The target is a HicA family toxin of a type II toxin-antitoxin system from Methanocorpusculaceae archaeon Ag1, possibly a single domain of the protein.

Target sequence: MPVSKRKFAAVVQKKGFLEVRNRDHVIFVFTDAAGKPNAKIQTKMSHGTGNDISDRLLVFMAKQMKLGKKAELDKYIDCSISEAQYRTILRKQNFHV

The site spans strand residues including Leu18, Val20 and Val29, a loop running through Ala33, Ala34, Gly35, Lys36 and Pro37, and helix residues including Lys14, Glu83 and Arg87. The binder is a nanobody with three binding loops, CDR1 to CDR3, numbered sequentially along its chain.

Starting binder: EVQLVESGGGTVQPGGSLRLSCEVSGTTSRVKVTGWDRQAPGKQRELVATIQTSGITRYADSVKGRFAISRDKDKNTVYLEMNNLKPEDTAVYYCDVWEPIRSPTSWRRSWGQGTQVTVSS

A model of the two together, with the target as the first chain:
């Protein structure tokens, strides 16, 4: 199923990411539980045309978000993986979140 | 550069309420997170609440359900509504902001001079 850029941005911001824009990209930077930026976890997408994120880009973003596979990112986007569960996944990889 | 001015502190009895204000001026377009920290005498500074430019708010567990952070974009002002205040809420409250510097991996934090909140029986 395609994932819209708008839906992706809305979901990740509700689950602990901050949106930062530059000329070429929209960047999502993860935060600790108190909402402070944690630059070690981030992902990005282009401003480009098209409303959807390609499957190829979703595979890349899943790795940047330390979820491993696109299937796990799909669960995060579809709320099968909660923010709390995502923080647990990161803490098991020794990220302080 | 941003400048922050806190106001609204004072002395209240337990169970009382206060509203803190933080006026943020200067070049505010890069600010991504505004928040409130507090520091009680002899203790480390701790985060109380944050609000993101998206409107998402976060709270320390000790204040959830009692405190509410909000923002008036037209006035560049962030508020902290504090209800059901307890003696352990006594502290200097600081407003702070976070903005990216060169990339989203580098962040600048700026803060004000603080406003005293005292909850005494």
């Amino acid at each position: 199923m395609p994932v819209s850029k708008r839906k992706f941005a809305a979901v990740v911001q509700k689950k602990g990411f901050l949106e930062v824009r530059n000329r070429d990209h929209v960047i999502f930077v993860f935060t600790d539980a108190a909402g402070k930026p944690n630059a070690k976890i981030q992902t990005k997408m282009s401003h480009g045309t098209g409303n959807d994120i390609s499957d190829r880009l979703l595979v890349f973003m899943a790795k940047q978000m330390k979820l491993g596979k696109k299937a796990e990112l799909d669960k995060y986007i579809d709320c099968s993986i909660s923010e709390a569960q995502y923080r647990t996944i990161l803490r098991k990889q020794n990220f302080h979140v | 550069e941003v400048q922050l001015v806190e106001s609204g502190g004072g002395t209240v009895q337990p169970g009382g309420s206060l509203r803190l204000s933080c006026e943020v001026s200067g070049t505010t377009s890069r600010v991504k997170v505004t928040g409130w920290d507090r520091q009680a005498p002899g203790k480390q500074r701790e985060l109380v609440a944050t609000i993101q430019t998206s409107g998402i708010t976060r709270y320390a567990d000790s204040v959830k359900g009692r405190f509410a952070i909000s923002r008036d974009k037209d006035k560049n002002t962030v508020y902290l509504e504090m209800n059901n205040l307890k003696p352990e809420d006594t502290a200097v409250y600081y407003c702070d902001v976070w903005e990216p510097i060169r990339s989203p991996t580098s962040w600048r934090r700026s803060w004000g001079q603080g406003t005293q909140v005292t909850v005494s029986s």

All structures and outcomes here are computed by a predictive model, not measured. Each trial mutates the incumbent, the best binder so far, and is judged against it.

What does p.Arg58Gln do in CDR2?

Result: A large predicted loss. Arg58 forms a salt bridge with the target's Glu83, hydrogen-bonds to its Lys14 backbone and rests against its Ala34. With the shorter, neutral glutamine, the model cannot place the binder reliably, which suggests that arginine anchors it despite the like charge of the target's Arg87 nearby.

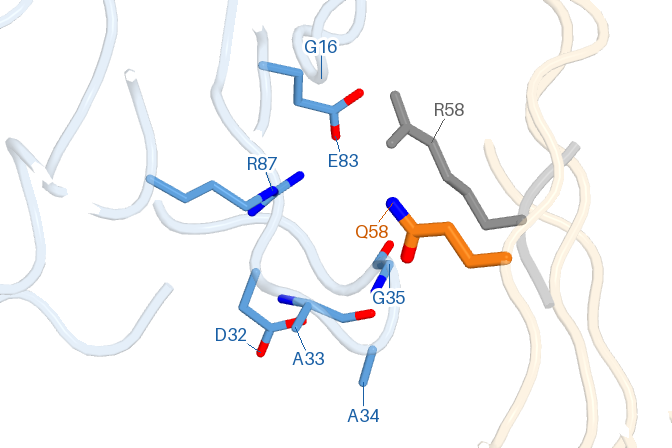
Position 58 in p.Arg58Gln near the target's Ala34, Glu83 and Arg87, with the old side chain gray, the new one orange and target residues blue. Here and below, any dashes link polar atoms that lie close in one sampled model; the text counts only contacts that most of the models share.

How do p.Thr50Asn and p.Ile56Leu in CDR2 fare with p.Pro104Arg and p.Trp107Leu in CDR3?

Result: The set is computed to be unfavorable. Both CDR2 replacements keep their contacts, but Arg104 gives up proline's packing on the target's Ile27 and Val29. Of the target's Leu18, Val20, Val29 and Pro37, all covered by Trp107, leucine reaches only Pro37. Lost nonpolar packing may be responsible, though no mutation is isolated.

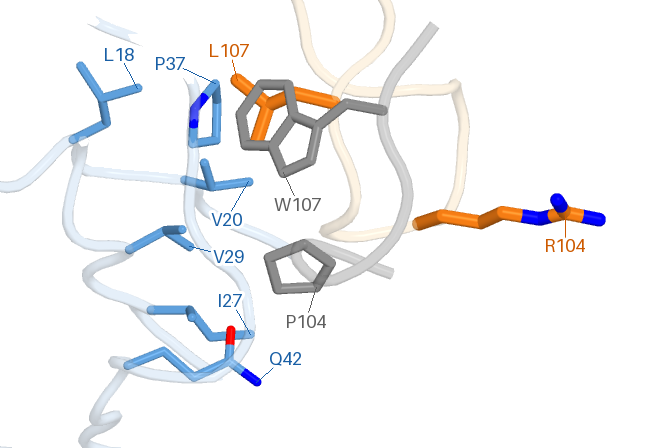
The mutations p.Trp107Leu and p.Pro104Arg beside the target's Leu18, Val20, Ile27, Val29 and Pro37.

What follows from p.Trp98Phe in CDR3?

Result: A predicted gain, and the variant becomes the incumbent. Phenylalanine lies against the target's Lys36 and Pro37 just as tryptophan does. Elsewhere, the binder's Ser103 gains a hydrogen bond to the target's Asn22. The smaller ring may let the binder settle better, but its own contacts do not explain the gain.

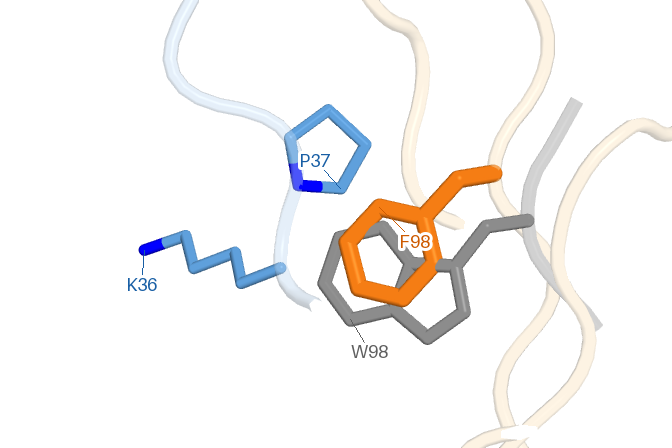
The mutation p.Trp98Phe with the target's Lys36 and Pro37.

How does CDR3 respond to p.Pro104Ala?

Result: This is computed to be favorable and is carried forward. In the incumbent, Pro104 only grazes the target's Gln42. Alanine nestles against the target's Val20 and Ile27 and makes a backbone hydrogen bond to Gln42. Removing proline's ring frees the backbone, plausibly letting the loop fit closer.

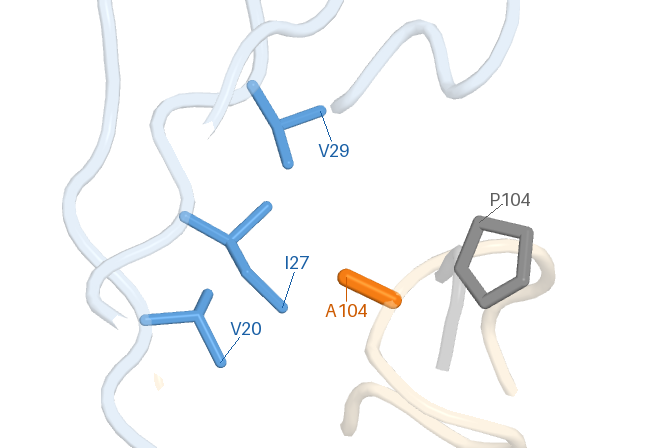
The mutation p.Pro104Ala near the target's Val20, Ile27 and Val29, with the old binder laid onto the new pose.

What is the effect of p.Gln52Leu in CDR2?

Result: The prediction is essentially unchanged, so the incumbent stays. Glutamine skims the target's Phe17 and Leu18, whereas leucine sits firmly against Leu18. The nonpolar pairing is chemically sensible but brings no clear benefit alone.

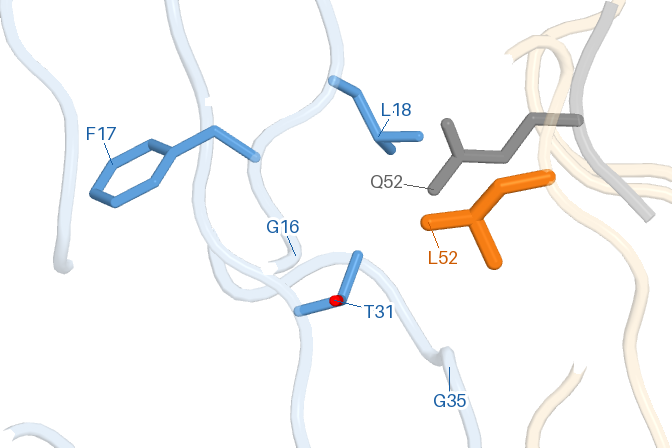
The mutation p.Gln52Leu among the target's Gly16, Phe17 and Leu18.

Where does p.Trp107Val in CDR3 leave the design?

Result: With a predicted loss. Valine keeps the target's Pro37 but loses its Leu18, Val20 and Val29. This broad hydrophobic patch appears to need a side chain as wide as tryptophan's double ring.

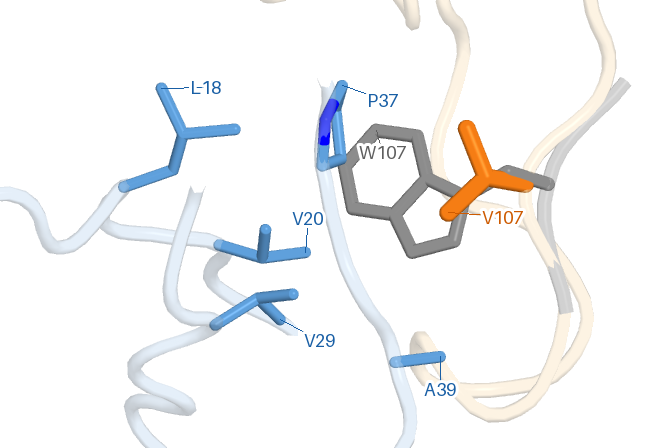
The mutation p.Trp107Val facing the target's Leu18, Val20, Val29 and Pro37.

What happens with an aromatic ring in CDR2, through p.Arg58Tyr?

Result: The mutation is computed to be unfavorable. Tyrosine retains the packing on the target's Ala34 and Gly35 and hydrogen-bonds to its Glu83 and Arg87. Neutral hydrogen bonds seem a poor substitute for the salt bridge, even with the like-charge pairing removed.

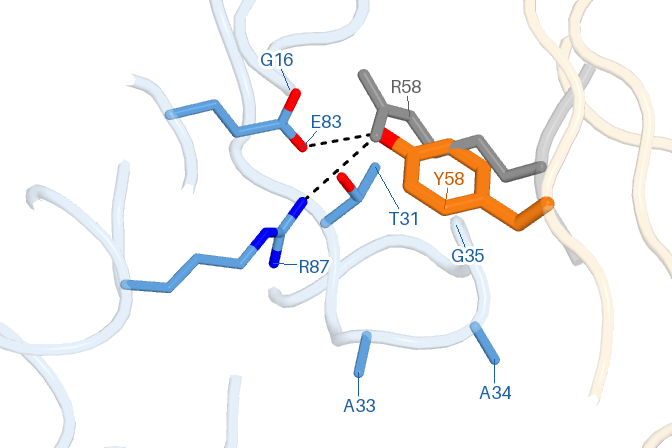
The mutation p.Arg58Tyr near the target's Ala34, Gly35, Glu83 and Arg87.

What does a positive charge in CDR1, from p.Thr34Lys, do?

Result: It is computed to be neutral and is not kept. Neither threonine nor lysine makes lasting contact with the target, so the charge probably has nothing to act on.

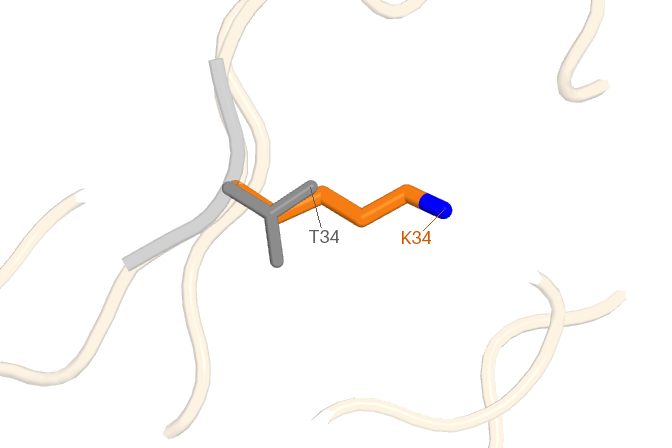
The mutation p.Thr34Lys, with no target residue close enough to draw.

How does p.Val33Phe in CDR1 combine with p.Pro100Ile, p.Ser103Gln and p.Ser106Asp in CDR3?

Result: The predicted loss is large. Phe33 gains packing on the target's Leu18 and Ile100 keeps its Val20, but Gln103 drops the hydrogen bond to the target's Asn22 and Asp106 finds no partner. The binder shifts, and its Thr50 loses a hydrogen bond to the target's Ala34 backbone. The cause cannot be assigned to one mutation.

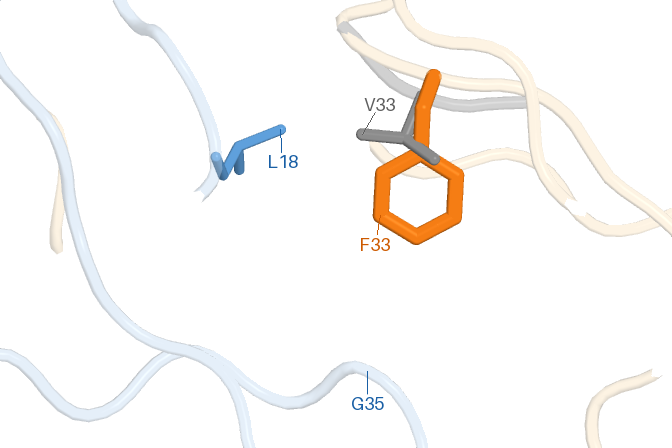
The mutation p.Val33Phe near the target's Leu18 and Gly35, with the old binder laid onto the new pose.

What comes of p.Thr50Met in CDR2?

Result: It is computed to be strongly unfavorable. Methionine still touches the target's Gly35 but lacks the hydroxyl that bonds to its Ala34 backbone. The binder's Leu47 and Arg58 also lose packing on that loop, suggesting that a small, polar residue at 50 holds this region close.

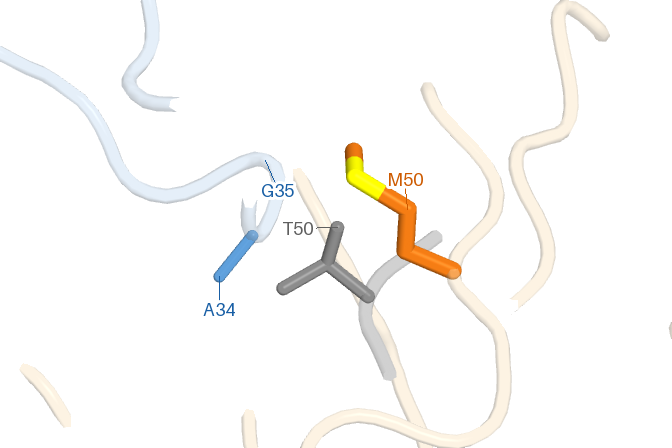
The mutation p.Thr50Met beside the target's Ala34 and Gly35.

What about p.Thr50Ile and p.Gln52Val in CDR2, together with p.Ser103Gln and p.Trp107Ile in CDR3?

Result: Together they give a large predicted loss. Val52 meets the target's Leu18, but Ile50 and Gln103 lose their predecessors' hydrogen bonds and Ile107 leaves the hydrophobic patch. The binder moves, breaking the salt bridge from its Arg58. This agrees with the single mutations at 50 and 107, without showing each one's share.

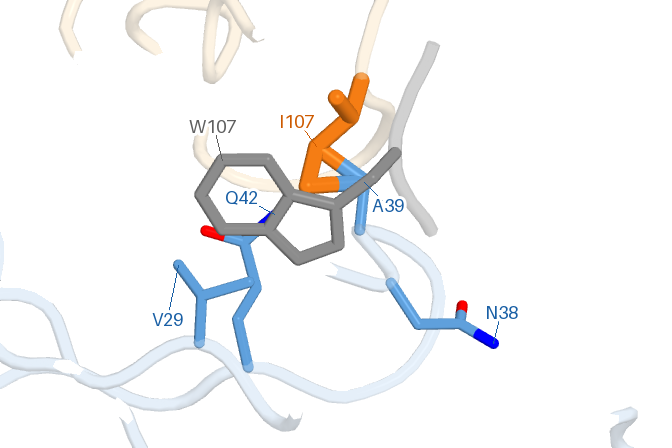
The mutation p.Trp107Ile near the target's Val29, Ala39 and Gln42, with the old binder laid onto the new pose.

How does a larger ring in CDR2, from p.Arg58Trp, compare?

Result: A predicted loss follows. Tryptophan lies against the target's Ala33 and Ala34 and hydrogen-bonds to the Ala33 backbone. These contacts apparently do not repay the lost salt bridge to the target's Glu83.

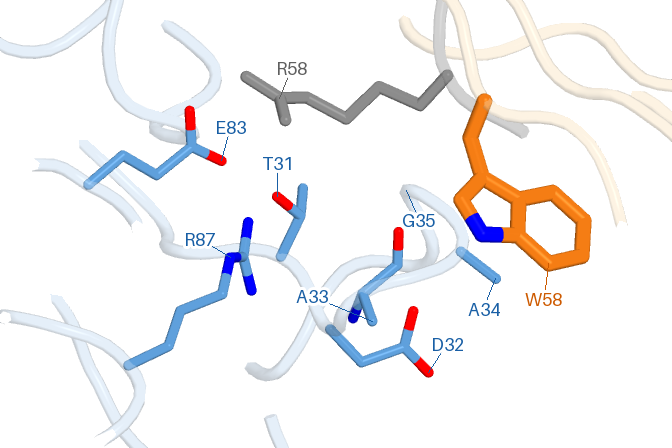
The mutation p.Arg58Trp near the target's Ala33, Ala34 and Glu83.

What do p.Gln52Leu, p.Thr53Ser and p.Ile56Val in CDR2 do alongside p.Thr105Asp in CDR3?

Result: The combination is computed to be favorable, and all four enter the incumbent. Leu52 fits against the target's Gly16 and Leu18, and Val56 contacts its Lys14 where isoleucine met its Gln13. Ser53 has no lasting contact, and Asp105, like threonine, only brushes the target. Since p.Gln52Leu alone was neutral, the gain seems to need at least one of its companions.

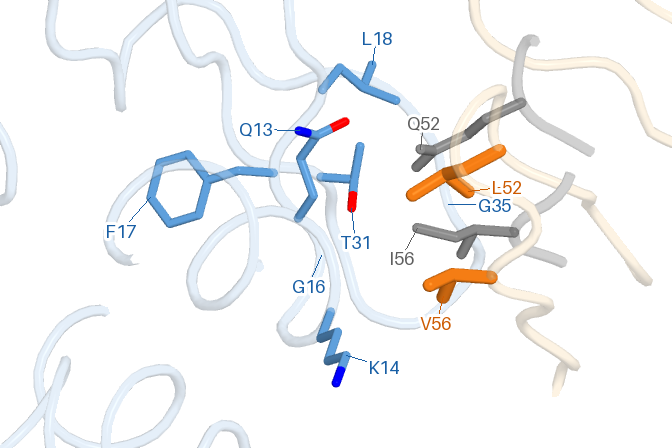
The mutations p.Gln52Leu and p.Ile56Val with the target's Gln13, Lys14, Gly16 and Leu18.

How does p.Arg58Trp behave in this altered CDR2?

Result: Here the predicted loss is large. Tryptophan again engages the target's Ala33 and Ala34 while giving up its Gly35 and the salt bridge to its Glu83. The preference for arginine thus survives the changes nearby.

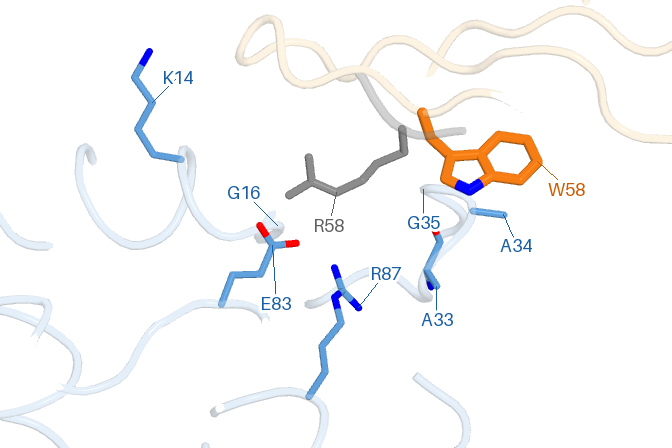
The mutation p.Arg58Trp near the target's Ala33, Ala34, Gly35 and Glu83.

What does p.Leu52Met change in CDR2?

Result: The computed outcome is about level, and leucine stays. Methionine keeps the target's Gly16 and Leu18 and also reaches its Thr31. Either nonpolar side chain seems to fit, and the extra contact adds no clear advantage.

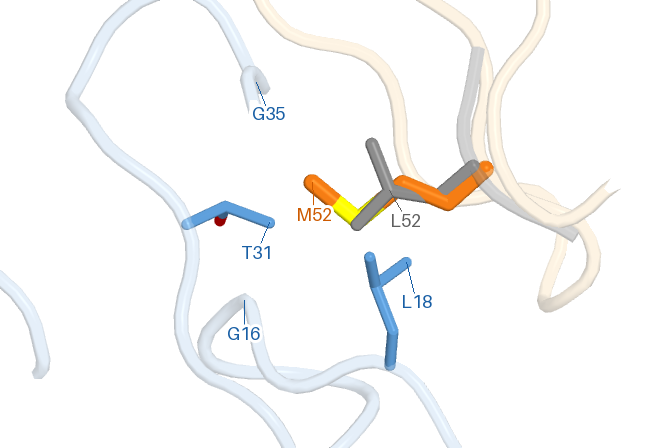
The mutation p.Leu52Met among the target's Gly16, Leu18 and Thr31.

What is the outcome of p.Arg58Ile in CDR2?

Result: It is computed to be highly unfavorable. Arginine's contacts with the target's Ala33 to Gly35 and Glu83 give way to a complex the model cannot reliably arrange. Isoleucine, like glutamine, offers neither charge nor reach, which may be why both lose a dependable pose while the long aromatics keep one.

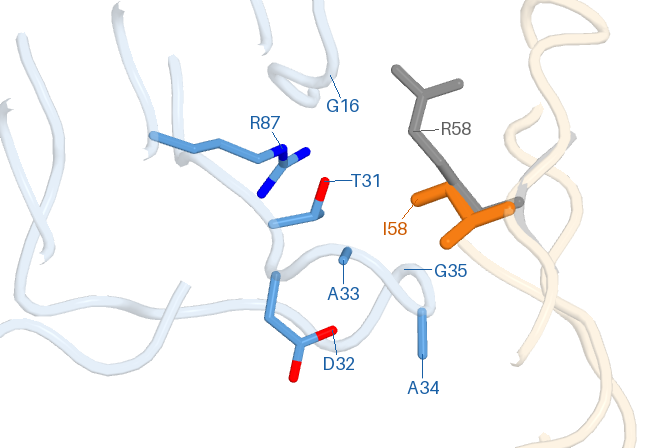
The mutation p.Arg58Ile near the target's Ala33, Ala34 and Gly35, with the variant laid onto the earlier design's pose.

The best design overall carries p.Gln52Leu, p.Thr53Ser, p.Ile56Val, p.Trp98Phe, p.Pro104Ala and p.Thr105Asp. It is a large predicted gain over the start, with a confidently modelled interface.

Final binder: EVQLVESGGGTVQPGGSLRLSCEVSGTTSRVKVTGWDRQAPGKQRELVATILSSGVTRYADSVKGRFAISRDKDKNTVYLEMNNLKPEDTAVYYCDVFEPIRSADSWRRSWGQGTQVTVSS

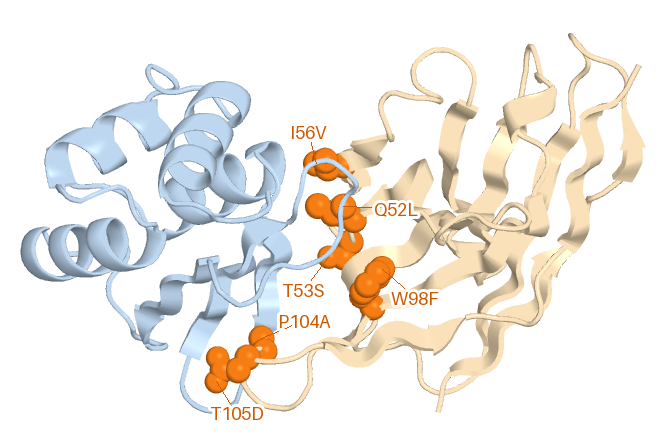
The whole final complex, with the target pale blue, the binder pale orange and side chains that differ from the start as orange spheres.

For this target, the predictions favor a binder built around three positions. Long, positive Arg58 pairs with the target's Glu83, small, polar Thr50 bonds to its Ala34 backbone, and broad Trp107 covers its Leu18, Val20, Val29 and Pro37. Around these, they favor phenylalanine at binder position 98 against the target's Lys36 and Pro37, and alanine at 104 against its Val20. Leucine or methionine suits 52, beside the target's Leu18. The predictions argue against uncharged replacements at 58, nonpolar ones at 50 and smaller aliphatic ones at 107, even when these bring new contacts.